The binder covers a surface of a type II toxin-antitoxin system VapC family toxin where a hydrophobic helical patch meets an exposed loop and several charged side chains. The binder is an antibody Fv.

Target sequence: MKILLDAHTLIWFTEGDAKLSFNAKTEIAKDENQRFISIASLWEIVIKTSIGKLELNQSIIDVKTVLDVNNISLLGINFNHLSILLNLPQHHKDPFDRLIISQAISENLTIISSDQHFSAYPVPVIW

Starting design: VH: EVQLVQSGAEVKKPGESLKISCKGSGYTFTGSRIGWVRQMPGKGLEWMGYIYPGKLKTRYSEKFKVQVTISADKSISTAYLQWSSLKASDTAMYYCARRDTTSRDVSGYDVWGQGTLVTVSS VL: DIVMTQTPLSLSVTPGQPASISCRSSQSLVHEFIYILLHWYLQKPGQSPQLLIYEGSNRFSGVPDRFSGSGSGTDFTLKISRVEAEDVGVYYCMQLNAETVTFGQGTKVEIK

The two are predicted to dock like this:
């Protein structure tokens, strides 16, 4: 199964935070799954850190090491993703969420997230 | 339930030291900042500073940075506000408040302690 | 060094009537075109402050829908569509960035 972590799922996984659900932890740990994080989610983390909405125990540079150690692939943004985003229904306004939803649709990924807003979109979500 | 419980009211004399506490429960203490806010009698709210217990990082308002010390003990989920030498002008209500630094959506100080009244008089 | 200025500083309202409180900052509170670093609090008599609105317009959990926030840049407004007796107290706007917090002077709301 190809899974896409959102920003907070990655942070909670990296920090060992109890907010990470048992199901999410289990799916991330499965060897047979392919794990992805969007570059948009890393950008979201940088912005939220710069205004104190997120406080990390590790630097953003250390996140690259965490991705490598846990076999989490970085997903870039391409024109197919943006084409889907252009036509995506506006059930909510978060630009980072809307972009990763569009990537999940384009790349046939399952989103691992606690955000209930994702349930309004045609993507599989696990939590 | 997320709660902040502060230590009880204090009556002190000028020149005495004081340390008041703010104990958090119902959340990961190291995943939030604890801010301290002063309210002098009949006055508005004044931000004093914060601590991030995850790294023991502190920041102070310029007005308060030489007047108080903010600290925390992670093992008992407690933040502290401390004076080495109280003045009568320190008479006020003191609040602690939490800023969740791992929250998906909510921002700001969303949980407040009940306040600690400090009275400094001769 | 952000200055937060509230108007009015005092407001007497007939029950059931609307109220509006303005907050102006000395510099923009919009970060990266996305995040509004402005929040609204109510301090009822004898109580701790409570969060009403975060990030300009989002109602905190349990806050009645008669409260709404609007604005961007340097100008922000809190509206109460129909003031009730339980709404009396002092309302504060607050800026909150990575390193500092600044409160407005407060707006005392009373029932006349």
């Amino acid at each position: 199964m190809k899974i896409l972590l959102d920003a907070h799922t990655l942070i909670w996984f990296t920090e060992g935070d109890a907010k990470l659900s048992f199901n999410a932890k289990t799916e991330i740990a499965k060897d047979e799954n392919q794990r992805f994080i969007s570059i948009a989610s890393l950008w979201e983390i940088v912005i939220k850190t710069s205004i104190g909405k997120l406080e990390l125990n590790q630097s953003i540079i250390d996140v690259k090491t965490v991705l490598d150690v846990n076999n989490i692939s970085l997903l870039g943004i391409n024109f197919n993703h943006l084409s889907i985003l252009l036509n995506l229904p506006q059930h909510h306004k978060d630009p980072f969420d809307r972009l990763i939803i569009s990537q999940a649709i384009s790349e046939n990924l399952t989103i691992i997230s606690s955000d209930q807003h994702f349930s309004a979109y045609p993507v599989p979500v696990i939590w | 339930e997320v709660q902040l419980v502060q230590s009880g009211a204090e009556v002190k004399k000028p020149g005495e030291s004081l340390k008041i506490s703010c104990k958090g429960s119902g959340y990961t203490f190291t995943g939030s900042r604890i801010g301290w806010v002063r309210q002098m009698p009949g006055k508005g709210l004044e931000w004093m500073g914060y601590i991030y217990p995850g790294k023991l990082k502190t920041r102070y308002s310029e007005k308060f940075k030489v007047q108080v010390t903010i600290s925390a003990d992670k093992s008992i989920s407690t933040a502290y506000l401390q004076w080495s030498s109280l003045k009568a002008s320190d008479t006020a209500m003191y609040y602690c408040a939490r800023r969740d630094t791992t929250s998906r959506d909510v921002s700001g100080y969303d949980v407040w302690g009940q306040g600690t009244l400090v009275t400094v008089s001769s | 060094d952000i200055v937060m200025t509230q108007t009015p500083l005092s407001l007497s309202v007939t029950p059931g009537q609307p109220a509006s409180i303005s907050c102006r900052s000395s510099q923009s509170l919009v970060h990266e075109f996305i995040y509004i670093l402005l929040h609204w609090y109510l301090q009822k008599p004898g109580q701790s402050p409570q969060l009403l609105i975060y990030e300009g317009s989002n109602r905190f959990s349990g806050v009645p829908d008669r409260f709404s926030g609007s604005g961007s840049g340097t100008d922000f407004t809190l509206k109460i569509s129909r003031v009730e007796a339980e709404d009396v107290g002092v309302y504060y706007c607050m800026q909150l960035n990575a390193e500092t917090v600044t409160f407005g002077q407060g707006t005392k709301v009373e029932i006349k």

All structures and effects on binding are computed, and none has been measured. Binder residues carry H: (heavy chain) or L: (light chain) and are numbered sequentially along each chain; unprefixed residues are the target's. Each mutant is made from and compared with the reference, the best design so far, initially the starting design.

H:p.Gly54Ala/H:p.Thr102Ile is predicted to bind more weakly. In CDR-H3, H:Thr102 hydrogen-bonds to Lys19, whereas isoleucine lacks a hydroxyl and only grazes its neighbours. H:Ala54, like the glycine, hardly reaches Asn57, so the lost polar contact is the likelier cause.

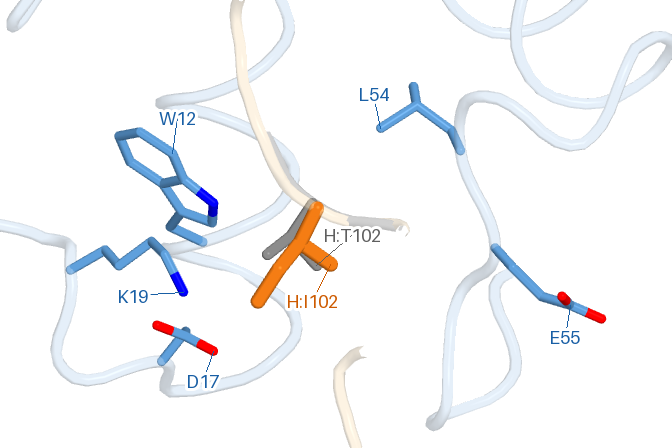
H:p.Thr102Ile, with the old side chain gray, the new one orange, and target residues including Trp12, Asp17 and Lys19 blue. In every panel, a dashed line is a polar contact in that particular model; the text counts only contacts that most of the models share.

L:p.His31Trp/L:p.Tyr35Phe leaves predicted binding about the same and is not kept. In CDR-L1, L:Trp31 gives up a hydrogen bond to Ser50 but rests against Ile47 as well as Ile51. L:Phe35 preserves the tyrosine's packing on Ile47, Lys48, Ile51 and Lys53, suggesting that the hydroxyl contributes little.

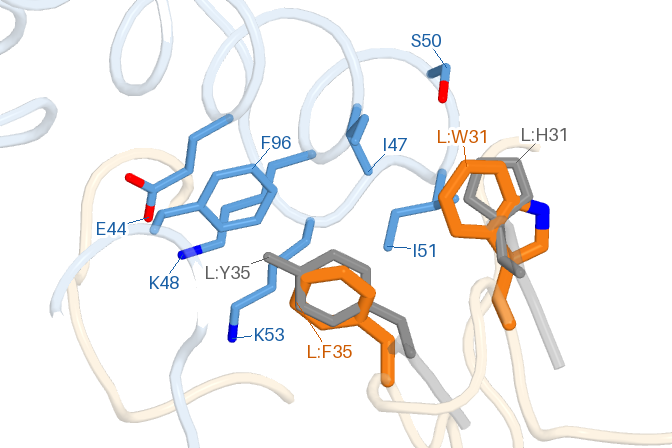
L:p.His31Trp/L:p.Tyr35Phe beside Ile47, Lys48, Ser50, Ile51 and Lys53.

With H:p.Gly54Leu/L:p.Glu32Phe, the modelled interface holds level and the reference stands. H:Leu54 packs against Asn57, and L:Phe32 adds Ile51 to the existing Ile47 contact. Hydrogen bonds lost from H:Tyr52 and H:Arg99 may offset this extra packing.

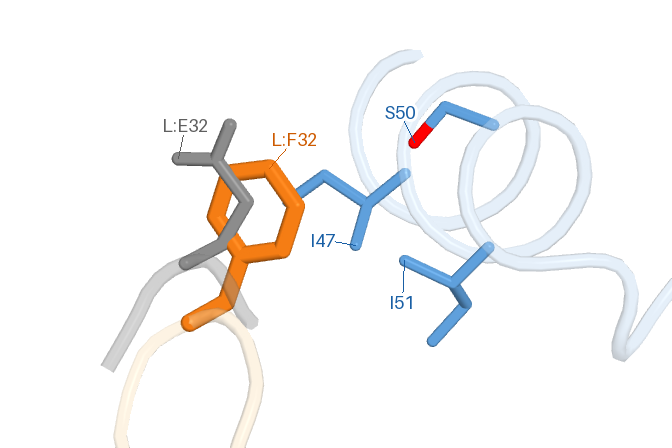
L:p.Glu32Phe with Ile47, Ser50 and Ile51.

H:p.Thr102His is predicted to boost binding and becomes the reference. In place of the Lys19 bond, histidine packs against Ile11, Trp12, Glu15 and Asp17. It hydrogen-bonds to Glu15, Asp17 and the Glu55 backbone, and through its own backbone to Trp12. H:Thr28 also gains contacts with Asp17 and Ala18. A compact ring with polar nitrogens appears to suit this partly hydrophobic, partly acidic site.

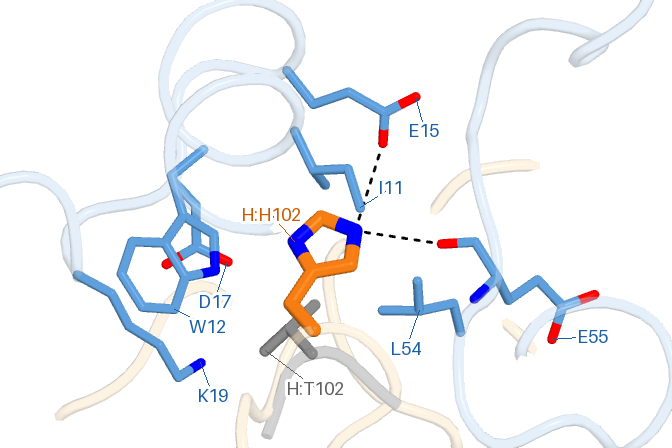
H:p.Thr102His among Ile11, Trp12, Glu15, Asp17 and Glu55.

The modelled interface deteriorates with H:p.Arg33Tyr/H:p.Ser103Val. The salt bridge from H:Arg33 to Glu55 gives way to a hydrogen bond and packing from a neutral ring, while H:Val103 loses the serine's backbone bond to His8. Either the missing charge or a branched residue disturbing CDR-H3 could be responsible.

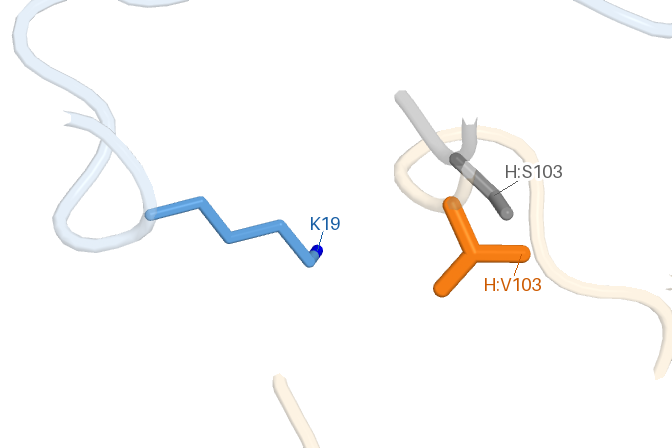
H:p.Ser103Val near Lys19.

H:p.Arg33Lys/H:p.Arg104Asn is predicted to diminish binding. H:Lys33 keeps the Glu55 salt bridge, which points toward the other mutation. The short, neutral H:Asn104 touches His8, Trp12 and Ser114 but loses arginine's salt bridge to Asp6 and its contacts with Ser113 and Asp115. This acidic site probably favors both reach and positive charge.

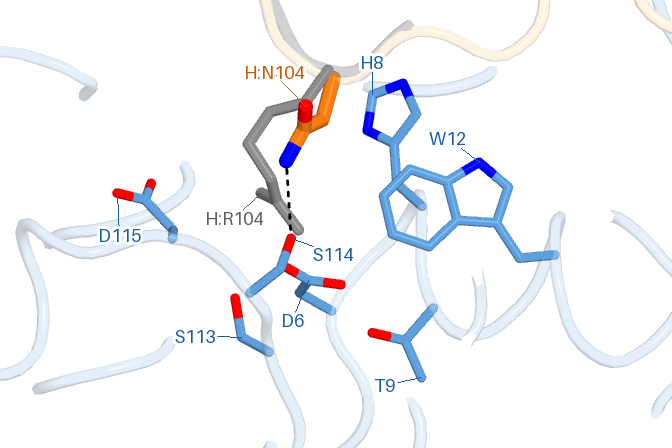
H:p.Arg104Asn with Asp6, His8, Trp12, Ser114 and Asp115.

For H:p.Tyr52Trp/H:p.His102Trp, the prediction is weaker binding. In CDR-H2, H:Trp52 lies along Glu55, Leu56 and Asn57 without the tyrosine's hydrogen bonds. H:Trp102 still packs against Glu15 and Asp17 but no longer bonds to them, and it loses Ile11 and Trp12. The larger rings may fit poorly, though their effects cannot be separated.

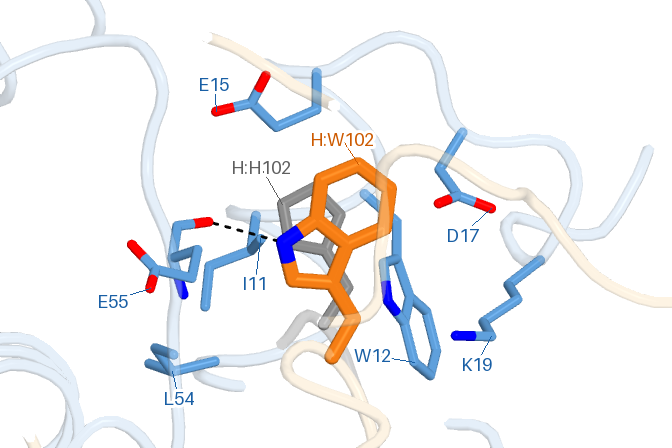
H:p.His102Trp among Ile11, Trp12, Glu15 and Asp17.

H:p.Ser103Tyr/H:p.Asp105His is predicted to bind far more weakly. H:Tyr103 leans on Lys19, but the backbone hydrogen bonds from H:Ser103 to His8 and from H:Asp105 to Lys53 disappear. Between them, H:Arg104 loses its bond to Ser114. Bulkier flanking residues plausibly shift this whole stretch of CDR-H3.

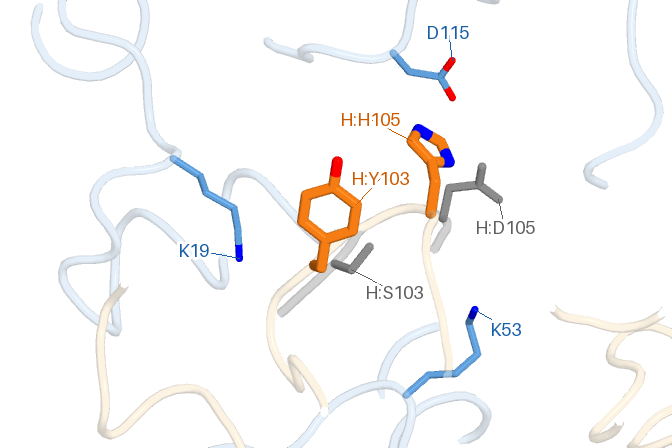
H:p.Ser103Tyr/H:p.Asp105His with Lys19, Lys53 and Asp115.

Predicted binding diminishes with H:p.His102Ser/H:p.Arg104Tyr. H:Ser102 bonds to Trp12 and Lys19 but supplies none of the histidine's packing. H:Tyr104 still lies against His8 and Asp115, yet loses the Asp6 salt bridge and the bonds to Ser113 and Ser114. Both mutations may contribute.

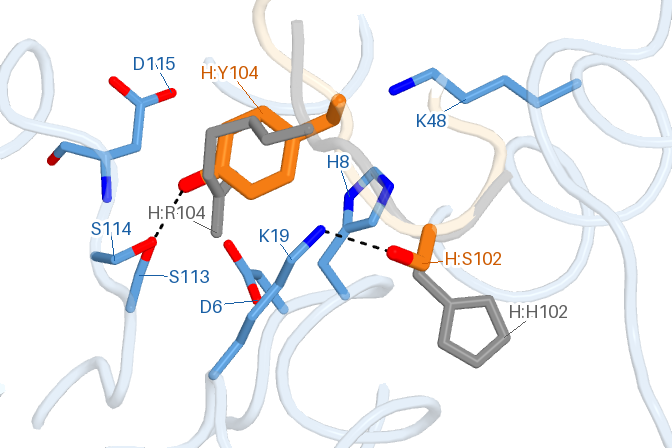
H:p.His102Ser/H:p.Arg104Tyr beside Asp6, His8, Lys19 and Asp115.

With H:p.Tyr52Arg/H:p.Arg104Gln, the modelled interface deteriorates. H:Arg52 forms a salt bridge to Glu55 while H:Lys57 loses its own, so the added charge seems merely to replace an existing partner. H:Gln104 reaches Asp6, but with a hydrogen bond instead of a salt bridge, again consistent with a preference for charge there.

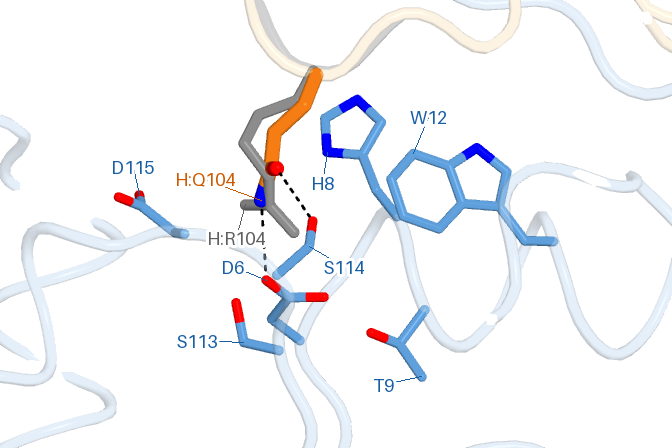
H:p.Arg104Gln with Asp6, His8, Trp12, Ser114 and Asp115.

H:p.Tyr52Phe/H:p.Arg99Met is predicted to bind more tightly, and both mutations enter the reference. H:Phe52 sheds hydrogen bonds to Glu55 and Asn57 and packs against Glu55 and Leu56. H:Met99 gives up arginine's bonds to the Ile51 and Gly52 backbones and only skims the target, while L:Glu55 gains packing on Lys53. The contacts do not readily explain the gain, though removing a positive charge near Lys53 might help.

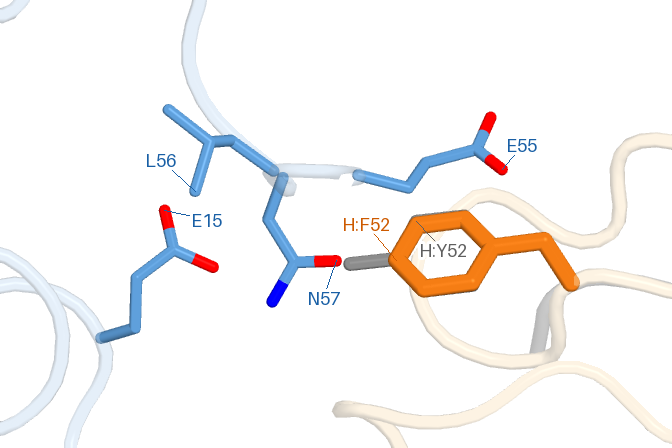
H:p.Tyr52Phe beside Glu55, Leu56 and Asn57.

L:p.Ala98Thr makes no clear difference to predicted binding and is not carried forward. In CDR-L3, threonine packs against Ile51, which alanine only brushes in the reference, while L:Ile34 loses contact with Pro95. Ile51 is already covered by other light-chain residues, so further packing may add little.

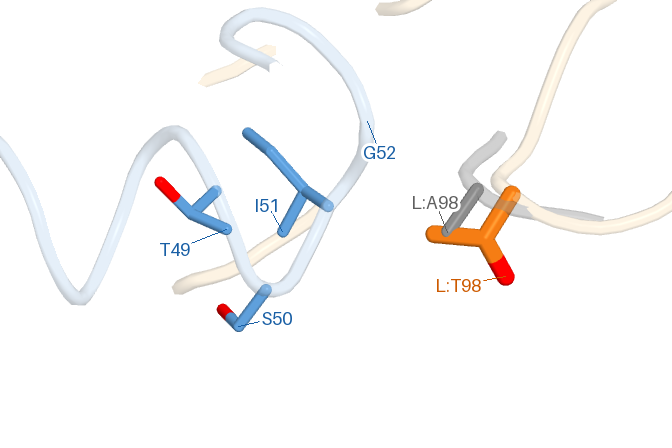
L:p.Ala98Thr near Ser50, Ile51 and Gly52.

The modelled interface improves with H:p.Gly31Asn/L:p.Ile34Gly, which becomes the reference. Where glycine makes no lasting contact, H:Asn31 in CDR-H1 hydrogen-bonds to Asp17, Asn57 and the Glu15 backbone, linking separate target segments. L:Gly34 gives up the packing on Pro95, and H:His102 loses its bond to Asp17. The new polar network plausibly outweighs these losses, although neither mutation is tested alone.

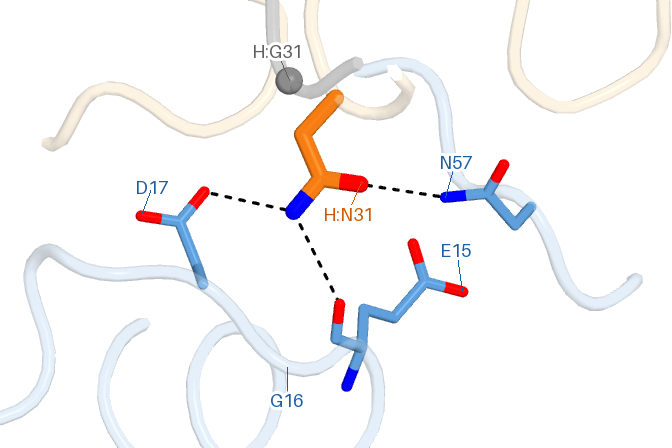
H:p.Gly31Asn with Glu15, Gly16, Asp17 and Asn57.

H:p.Met99Trp/L:p.His31Ile is predicted to bind about as tightly as the reference, which stays. H:Met99 packs against Lys53 in this background, whereas tryptophan rests on Gly52. L:Ile31 meets Ile51 as histidine does. Both positions appear to accept different shapes.

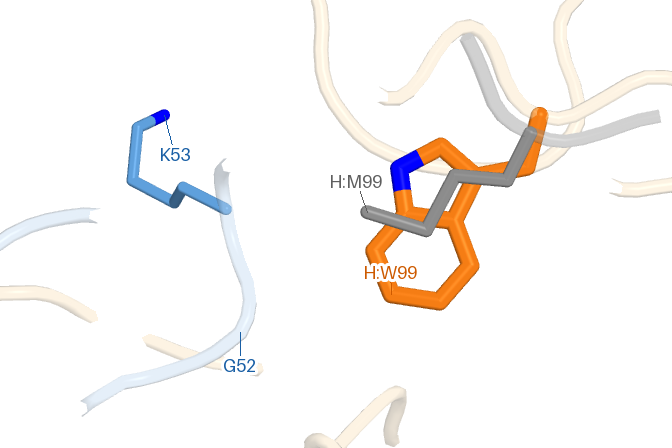
H:p.Met99Trp beside Gly52 and Lys53.

Predicted binding is essentially unchanged by L:p.His31Phe/L:p.Phe33Ile, and neither mutation is kept. L:Phe31 maintains the Ile51 contact. L:Phe33 spans Trp43, Ile47, Pro95 and Phe96, whereas the smaller isoleucine retains only Phe96. New packing of L:Glu32 against Ile47 may partly compensate.

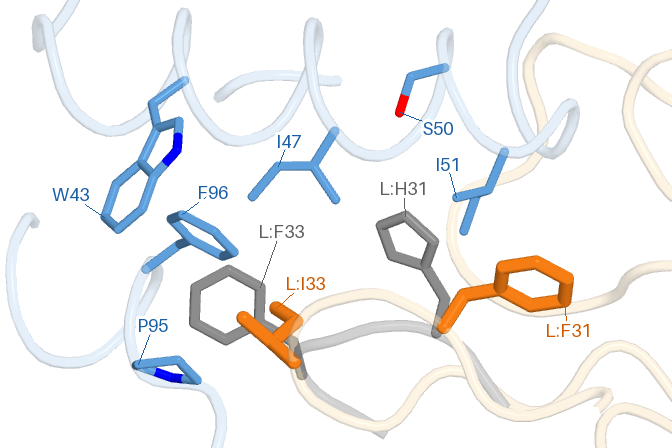
L:p.His31Phe/L:p.Phe33Ile with Trp43, Ile47, Ile51, Pro95 and Phe96.

H:p.Thr101Tyr is predicted to diminish binding sharply. H:Thr101 holds the Glu55 backbone through both its main chain and its hydroxyl. Tyrosine loses these bonds, instead bonding to the Gly52 backbone and packing along Lys53, Leu54 and Glu55. As the only mutation here, it suggests that broader packing cannot replace close backbone pairing with this loop.

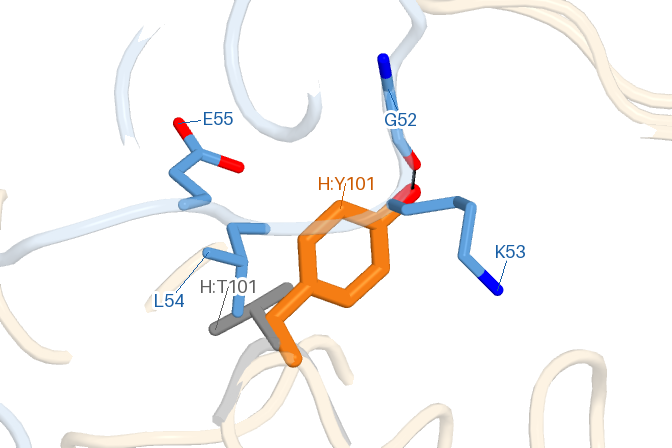
H:p.Thr101Tyr along Gly52, Lys53, Leu54 and Glu55.

The best design overall carries H:p.Gly31Asn/H:p.Tyr52Phe/H:p.Arg99Met/H:p.Thr102His/L:p.Ile34Gly. It has a confidently modelled interface and is predicted to bind far more tightly than the starting design.

Final sequence: VH: EVQLVQSGAEVKKPGESLKISCKGSGYTFTNSRIGWVRQMPGKGLEWMGYIFPGKLKTRYSEKFKVQVTISADKSISTAYLQWSSLKASDTAMYYCARMDTHSRDVSGYDVWGQGTLVTVSS VL: DIVMTQTPLSLSVTPGQPASISCRSSQSLVHEFGYILLHWYLQKPGQSPQLLIYEGSNRFSGVPDRFSGSGSGTDFTLKISRVEAEDVGVYYCMQLNAETVTFGQGTKVEIK

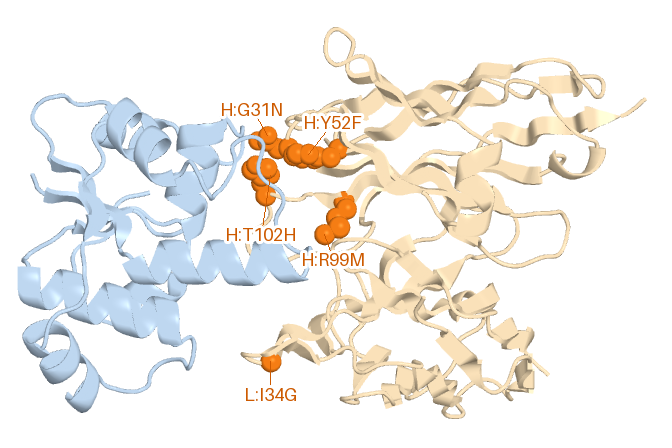
The final complex, with the target pale blue, the binder pale orange and side chains that differ from the start as orange spheres.

Against this target, the predictions favor an interface anchored by CDR-H3. They prefer a small threonine at H:101 to pair with the Glu55 backbone, a compact polar ring at H:102 near Trp12 and Glu15, and a long, positive side chain at H:104 to reach Asp6. Support for that arginine, and for the remaining preferences, comes only from paired mutations. Around the Glu55 loop, the favored designs have a hydrogen-bonding amide at H:31, a positive charge at H:33, phenylalanine at H:52 and an uncharged residue at H:99. The light chain covers the hydrophobic patch around Ile47, Ile51 and Phe96, where several nonpolar shapes fare similarly. The changes to avoid are a bulky ring at H:101 and, less certainly, larger residues at H:103 and H:105, replacement of the histidine at H:102, and loss of charge at H:104.